The binder, an antibody Fv, covers a face of a rhodanese-related sulfurtransferase from Pedobacter that is made mostly of β-strands, bordered by loops and a short helical stretch. Charged, polar and aromatic side chains mingle across this surface. All structures and outcomes described here come from computation, and no affinity has been measured.

The target sequence, possibly one domain of the protein, is: MEILKWLTDWYKSNCDGDWEHSYGIKINTLDNPGWFVGIDLVDTKKDGKIINIKVDNTDDDWYSIKSEGSVFEGYGDSSKLPLLISKFKEFVESSNVQVLK

The starting design is: VH: DVQLQESGPSLVKPSQTLSLTCSVTGDVDSVNLVSWIRKFPGNRLEYMGFVVLSGGKYYNPSLKSRISITRDTSKNQYYLDLNSVTTEDTATYYCANDNFDYWGQGTLVTVSA VL: DIVLTQSPATLSVTPGNSVSLSCRASQSVGMHLHWYQQKSHESPRLLIKYANQLQSGIPSRFSGSGSGTDFTLSINSVETEDFGMYFCQQSDEEPLTFGGGTKLEIK

A model of the two together, with the target as the first chain:
Amino acid sequence: MEILKWLTDWYKSNCDGDWEHSYGIKINTLDNPGWFVGIDLVDTKKDGKIINIKVDNTDDDWYSIKSEGSVFEGYGDSSKLPLLISKFKEFVESSNVQVLK
Amino acid sequence: DVQLQESGPSLVKPSQTLSLTCSVTGDVDSVNLVSWIRKFPGNRLEYMGFVVLSGGKYYNPSLKSRISITRDTSKNQYYLDLNSVTTEDTATYYCANDNFDYWGQGTLVTVSA
Amino acid sequence: DIVLTQSPATLSVTPGNSVSLSCRASQSVGMHLHWYQQKSHESPRLLIKYANQLQSGIPSRFSGSGSGTDFTLSINSVETEDFGMYFCQQSDEEPLTFGGGTKLEIK
């Protein structure tokens, strides 16, 4: 619940009457199963910021995070939705650190 | 820079399984996801699905249970299997990276008896 | 599925003139619309991402505009290497879909 409130507050802080009509947050399921989290970064404080993390332990324990500047994309197994949102929080709260793996 | 290259048979008989490989070289660590796209005669493009290197998969509902997309992370290879093909599956098949800024050169697969 | 309708199907232009290519979506895709060029016997080449962001290495005579349902690719002062097919593609909703293409040919 705490991480969802954080995400809600982040979304709200980026709503300026324009951004929310062209951009936003998407959360979808995957076919294996799993989760996708897509969060637009354009005109946010993280516009243009890079991250690339890949974790593949088992078929039931995996996730990845990528941004090349315009969108934060998280993928994870069926248990990873809270982790993907937490990784977005870490990404937003990091000060100008580029993580490439 | 990233290089992608499709390989596999150029001729497949109806009812067989079409199997293709996408080999990724160069800056392989920058690739998190590989998509398969095909171009039919007449210039219609169809997105087929993706596999995320870490394990996630998505398949276009139009291909339903006929498609399987897998990967071998140790070889930087990504695989497309399309079951029970017909002549309507004749197309040029491409693989592409996360943002579609790198594409393979494409491989034409003809389905005929 | 989101249908992308490109017009015109064929556009004839004399090199040096400017053109605009249209892409219309069956529902809003926000800014999640991308443009590709494909020349004969080549793979698609990303030109514009997120409606208006010019891809690295693409000449500045290419530009994109629009949001929601109506999008335009503009080519200022067409050069001979610009002839070929142009496709739009949306990434707002799965499955990802492409437009039917516009063929740009010499007049």

Residues are numbered sequentially along each chain, not by an antibody convention. Each variant is compared with the working design, the best found up to that point, which is initially the starting design.

Light Tyr50Trp, in CDR-L2, is predicted to bind far more weakly. The tyrosine rests against target Ser70 and Val71, whereas the tryptophan variant cannot be placed reliably on the target. The larger double ring may fit this spot poorly.

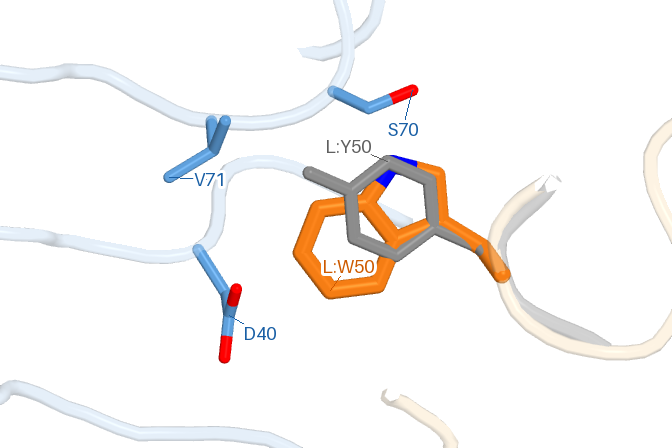
Light Tyr50Trp is overlaid on the earlier pose near target Asp40, Ser70 and Val71, with the old side chain gray, the new one orange and target residues blue. Throughout, dashed lines are the polar contacts of just the one model drawn; the discussion ignores those that don't recur across predictions.

Heavy Asn32Ser, in CDR-H1, leaves predicted affinity about the same. The asparagine hydrogen-bonds to target Asn52 and lies against Lys54 and Lys66; the shorter serine loses the bond and only grazes the lysines. Heavy Tyr59 gains contact with target Asp31 while heavy Ser54 leaves target Trp62, so gains and losses may roughly cancel. Asparagine stays.

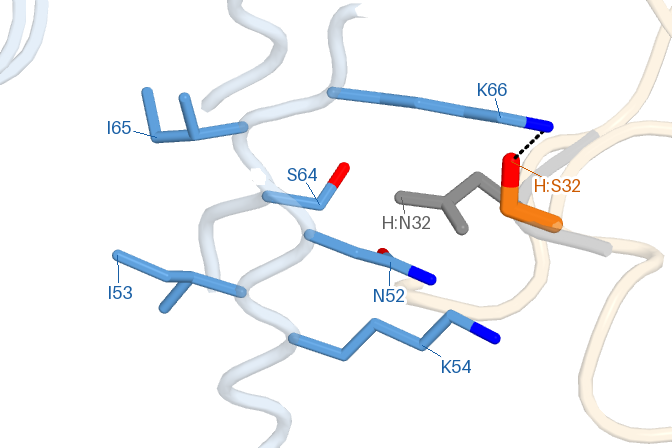
Heavy Asn32Ser is shown with target Asn52, Lys54 and Lys66.

With heavy Asn32His, the modelled interaction gets much weaker. No dependable binding arrangement emerges to replace the asparagine's contacts. The imidazole may present its polar groups awkwardly beside the target lysines, but this is conjecture.

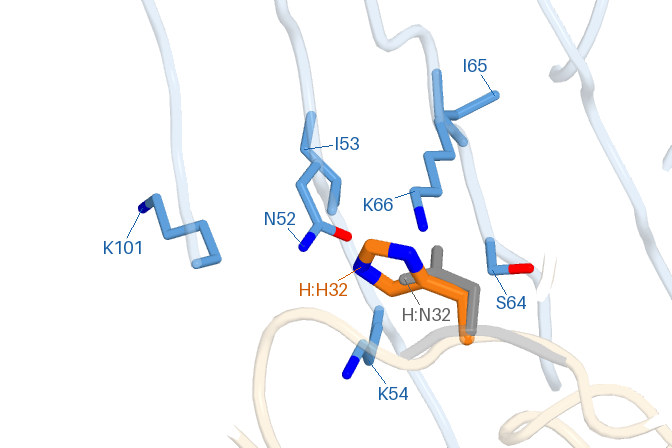
Heavy Asn32His is overlaid on the earlier pose beside target Asn52, Lys54 and Lys66.

Heavy Ser54Asp, in CDR-H2, is predicted to destabilize the complex greatly. The serine touches target Trp62 and hydrogen-bonds to Ser64, while the variant's position on the target is uncertain. A carboxylate is plausibly unwelcome against an aromatic ring and near the like charge of target Asp56.

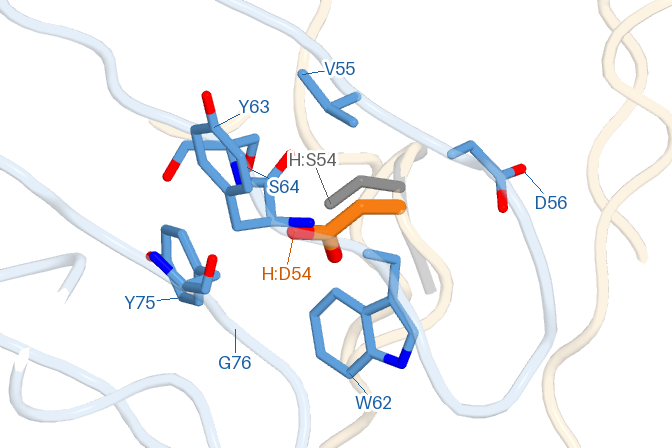
Heavy Ser54Asp is overlaid on the earlier pose near target Asp56, Trp62 and Ser64.

Light Tyr50Thr is expected to reduce affinity sharply. The complex cannot be modelled with confidence, and the short threonine probably cannot cover target Ser70 and Val71 as tyrosine does. Since tryptophan also fares badly, the site appears to favor tyrosine's particular size and shape.

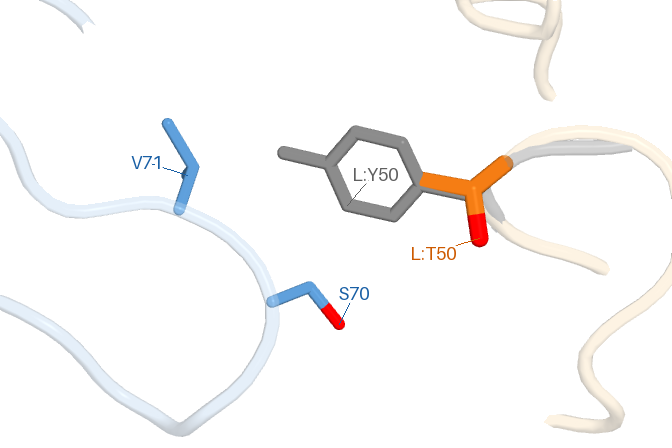
Light Tyr50Thr is overlaid on the earlier pose beside target Ser70 and Val71.

The heavy Asn32Glu variant is predicted to bind much more weakly. An acid might seem well matched to target Lys54 and Lys66, yet no credible pose results. Glutamate's long, flexible chain may put the charge in the wrong place while forfeiting the bond to target Asn52. The starting design remains the working design.

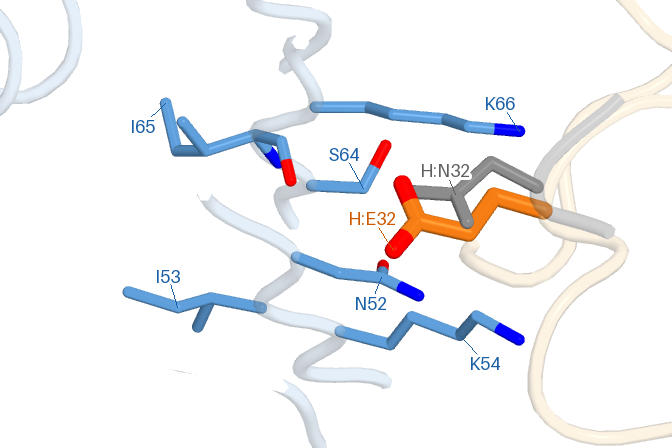
Heavy Asn32Glu is overlaid on the earlier pose among target Asn52, Lys54 and Lys66.

For heavy Ser54Pro, the modelled interaction gets much stronger. Proline gives up the serine's hydrogen bond to target Ser64 and sits against both Asp56 and Trp62. Heavy Asn32 now bonds to Ser64, although heavy Val31 loses its backbone bond to target Lys54. The uncharged ring probably suits the tryptophan surface, and it may also stiffen CDR-H2 in a useful shape. This variant becomes the working design.

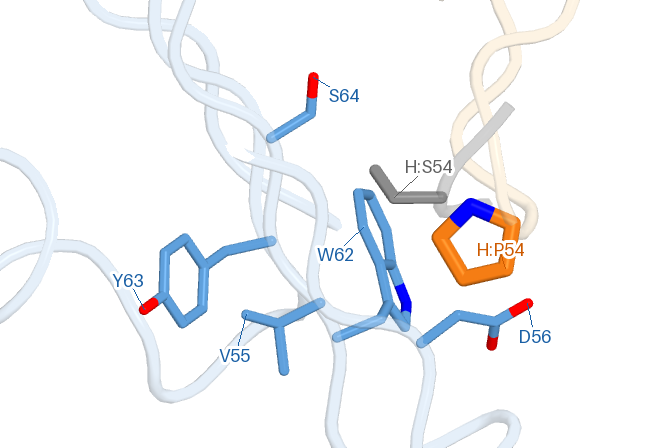
Heavy Ser54Pro is shown with target Asp56, Trp62 and Ser64.

Heavy Val52Arg, also in CDR-H2, is expected to reduce affinity severely and is not kept. Valine nestles against target Trp62 and Tyr75, whereas arginine leaves the docking uncertain. A long, charged side chain is probably hard to accommodate in this aromatic patch.

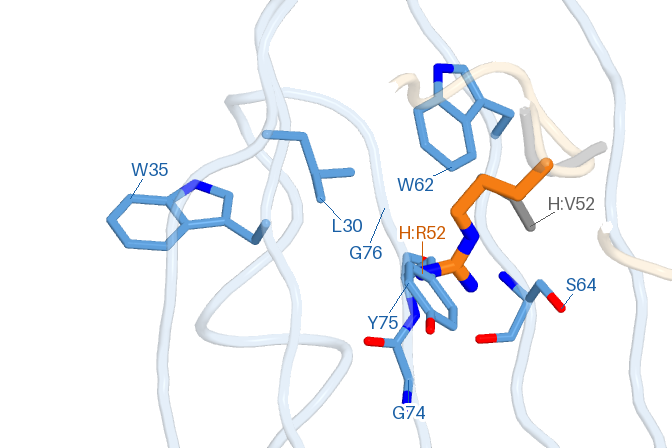
Heavy Val52Arg is overlaid on the earlier pose near target Trp62 and Tyr75.

Next along the loop, heavy Leu53His makes little difference to predicted binding. Leucine only brushes target Lys54 and Ser64, and histidine makes equally faint contact with Asp56. Neither side chain seems to contribute much, and leucine remains.

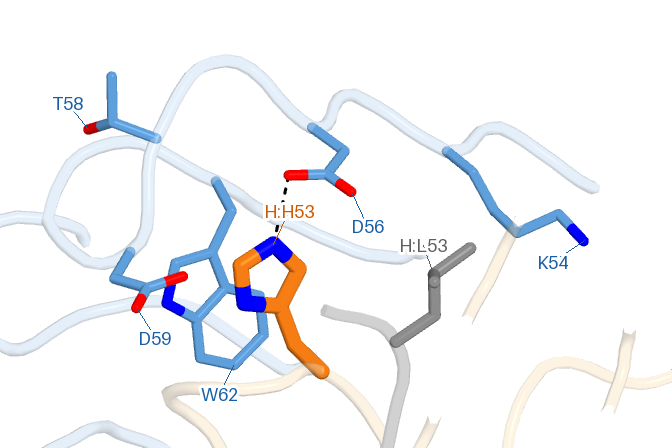
Heavy Leu53His is shown near target Lys54, Asp56 and Trp62.

Heavy Asn32Tyr leaves the modelled interaction essentially unchanged and is set aside. In the working design, asparagine hydrogen-bonds to target Asn52, Lys54 and Ser64. Tyrosine keeps the Asn52 bond and lies along Asn52, Lys54 and Lys66. Heavy Leu53 gains a backbone bond to target Ser64, but heavy Asp29 and Ser30 lose theirs to the lysines, suggesting an even trade. Bulk alone is thus unlikely to explain the histidine and glutamate results, although those variants lacked heavy Pro54.

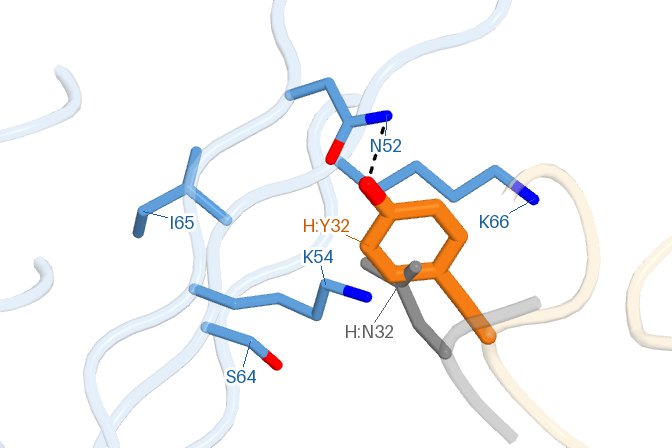
Heavy Asn32Tyr is shown with target Asn52, Lys54, Ser64 and Lys66.

Predicted affinity holds steady with light Asp92Glu, in CDR-L3. Either acid forms a salt bridge and a backbone hydrogen bond with target Lys26, whose flexible side chain can presumably adapt to both lengths. An added backbone bond from light Ser91 to that lysine brings no evident benefit, so aspartate is retained.

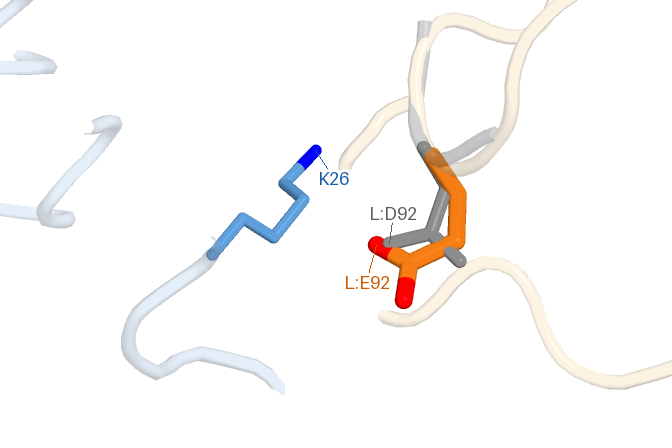
Light Asp92Glu is shown with target Lys26.

Light Gly30Leu, in CDR-L1, is predicted to stabilize the complex. Glycine scarcely reaches target His21 and Ser22, while leucine settles against Ser22 and Tyr23. Light His32 also gains packing against target Asp40, though heavy Asn32 loses its bond to Ser64. The benefit probably comes from covering the tyrosine with a nonpolar side chain where there was none. The swap joins heavy Pro54 in the working design.

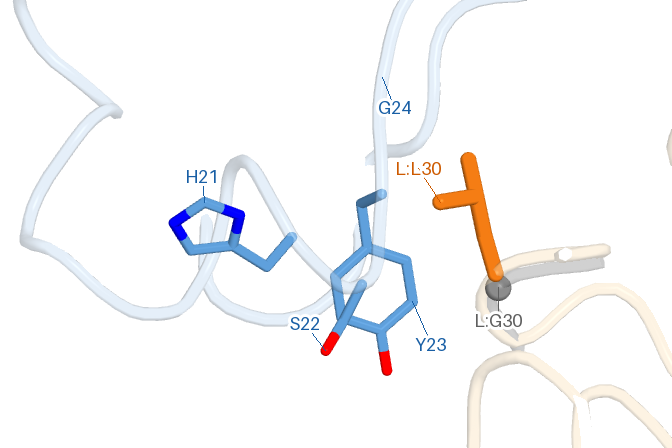
Light Gly30Leu is shown with target His21, Ser22 and Tyr23.

Heavy Lys57Tyr, in CDR-H2, is predicted to bind about as tightly as the working design. Both residues use their backbone to hydrogen-bond with target Asp31 and Asn32, and both touch that asparagine. Tyrosine adds packing on Asp31, and heavy Asn32 regains its bond to target Ser64. The main chain appears to matter most here, and lysine stays.

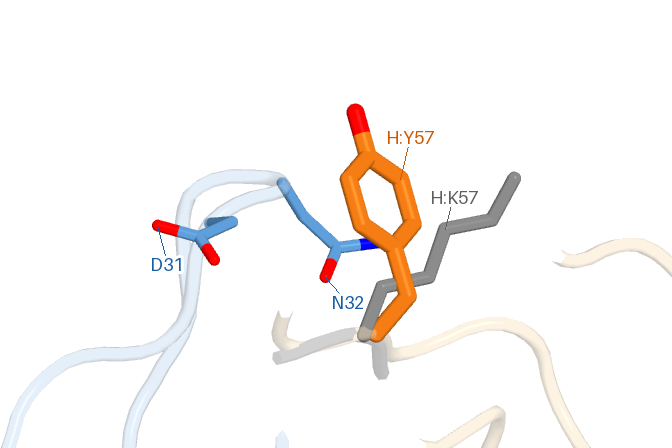
Heavy Lys57Tyr is shown with target Asp31 and Asn32.

The modelled interaction is little altered by light Leu30Phe. Phenylalanine rests on target His21 and Ser22 instead of Ser22 and Tyr23, apparently exchanging one patch of contact for a comparable one. Leucine is kept.

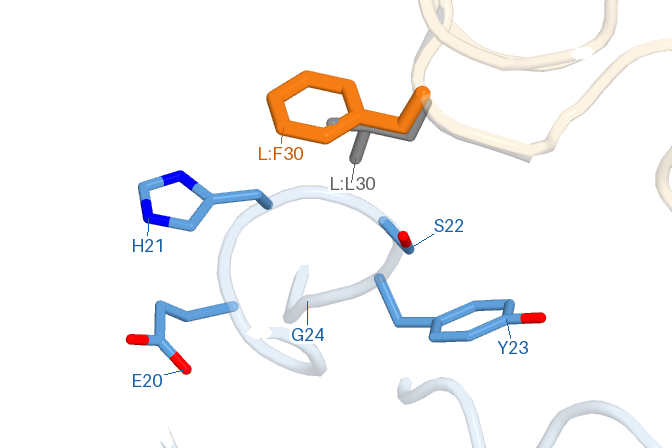
Light Leu30Phe is shown with target His21, Ser22 and Tyr23.

Heavy Asn32Asp is expected to enhance affinity. Aspartate preserves the hydrogen bond to target Asn52 and forms salt bridges with Lys54 and Lys66. Being nearly the same shape as asparagine, it probably delivers the charge where the longer glutamate could not, although glutamate was tried on the starting design. Elsewhere, light Tyr50 slips off target Val71, and heavy Asp98 replaces heavy Asp101 as the like charge near target Glu68. The swap is carried forward.

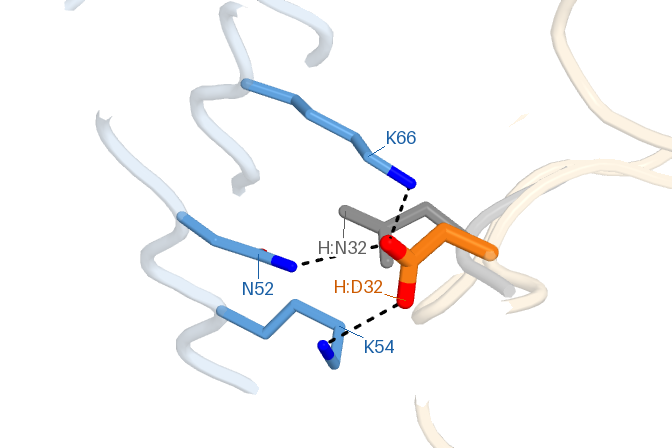
Heavy Asn32Asp is shown with target Asn52, Lys54 and Lys66.

Heavy Gly55Leu, in CDR-H2, has no appreciable effect on predicted affinity. The backbone bond to target Asn32 persists, leucine reaches Trp62, and heavy Lys57 gains contact with target Asp31. The contacts do not explain why the extra packing brings no gain, and glycine remains.

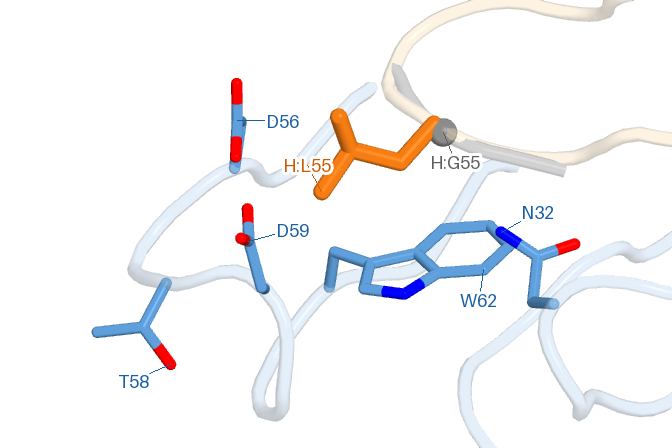
Heavy Gly55Leu is shown near target Asn32, Asp56 and Trp62.

The best design overall carries heavy Ser54Pro, heavy Asn32Asp and light Gly30Leu. Its interface is modelled with confidence, and it is predicted to bind far more tightly than the starting design.

Its sequence is: VH: DVQLQESGPSLVKPSQTLSLTCSVTGDVDSVDLVSWIRKFPGNRLEYMGFVVLPGGKYYNPSLKSRISITRDTSKNQYYLDLNSVTTEDTATYYCANDNFDYWGQGTLVTVSA VL: DIVLTQSPATLSVTPGNSVSLSCRASQSVLMHLHWYQQKSHESPRLLIKYANQLQSGIPSRFSGSGSGTDFTLSINSVETEDFGMYFCQQSDEEPLTFGGGTKLEIK

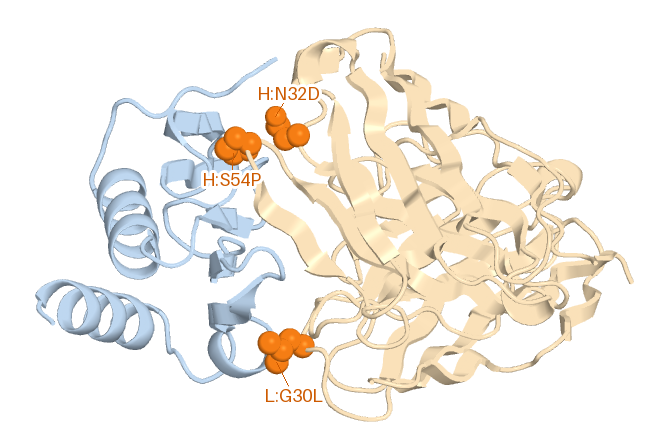
The final complex is shown with the target pale blue, the binder pale orange and the side chains that differ from the start as orange spheres.

Against this target, the predictions favor a short acid at heavy 32, able to pair with target Lys54 and Lys66 while bonding to Asn52. They favor compact, uncharged side chains on the aromatic patch: proline at heavy 54 against target Trp62, and valine at heavy 52 against Tyr75. On the light chain, they favor leucine or phenylalanine at position 30 beside target Ser22, tyrosine at 50 over target Ser70, and either acid at 92 facing target Lys26. Heavy 53, 55 and 57 contribute backbone hydrogen bonds and tolerate the side chains tried. The swaps to avoid, as modelled, are aspartate at heavy 54, arginine at heavy 52, histidine or glutamate at heavy 32, and tryptophan or threonine at light 50.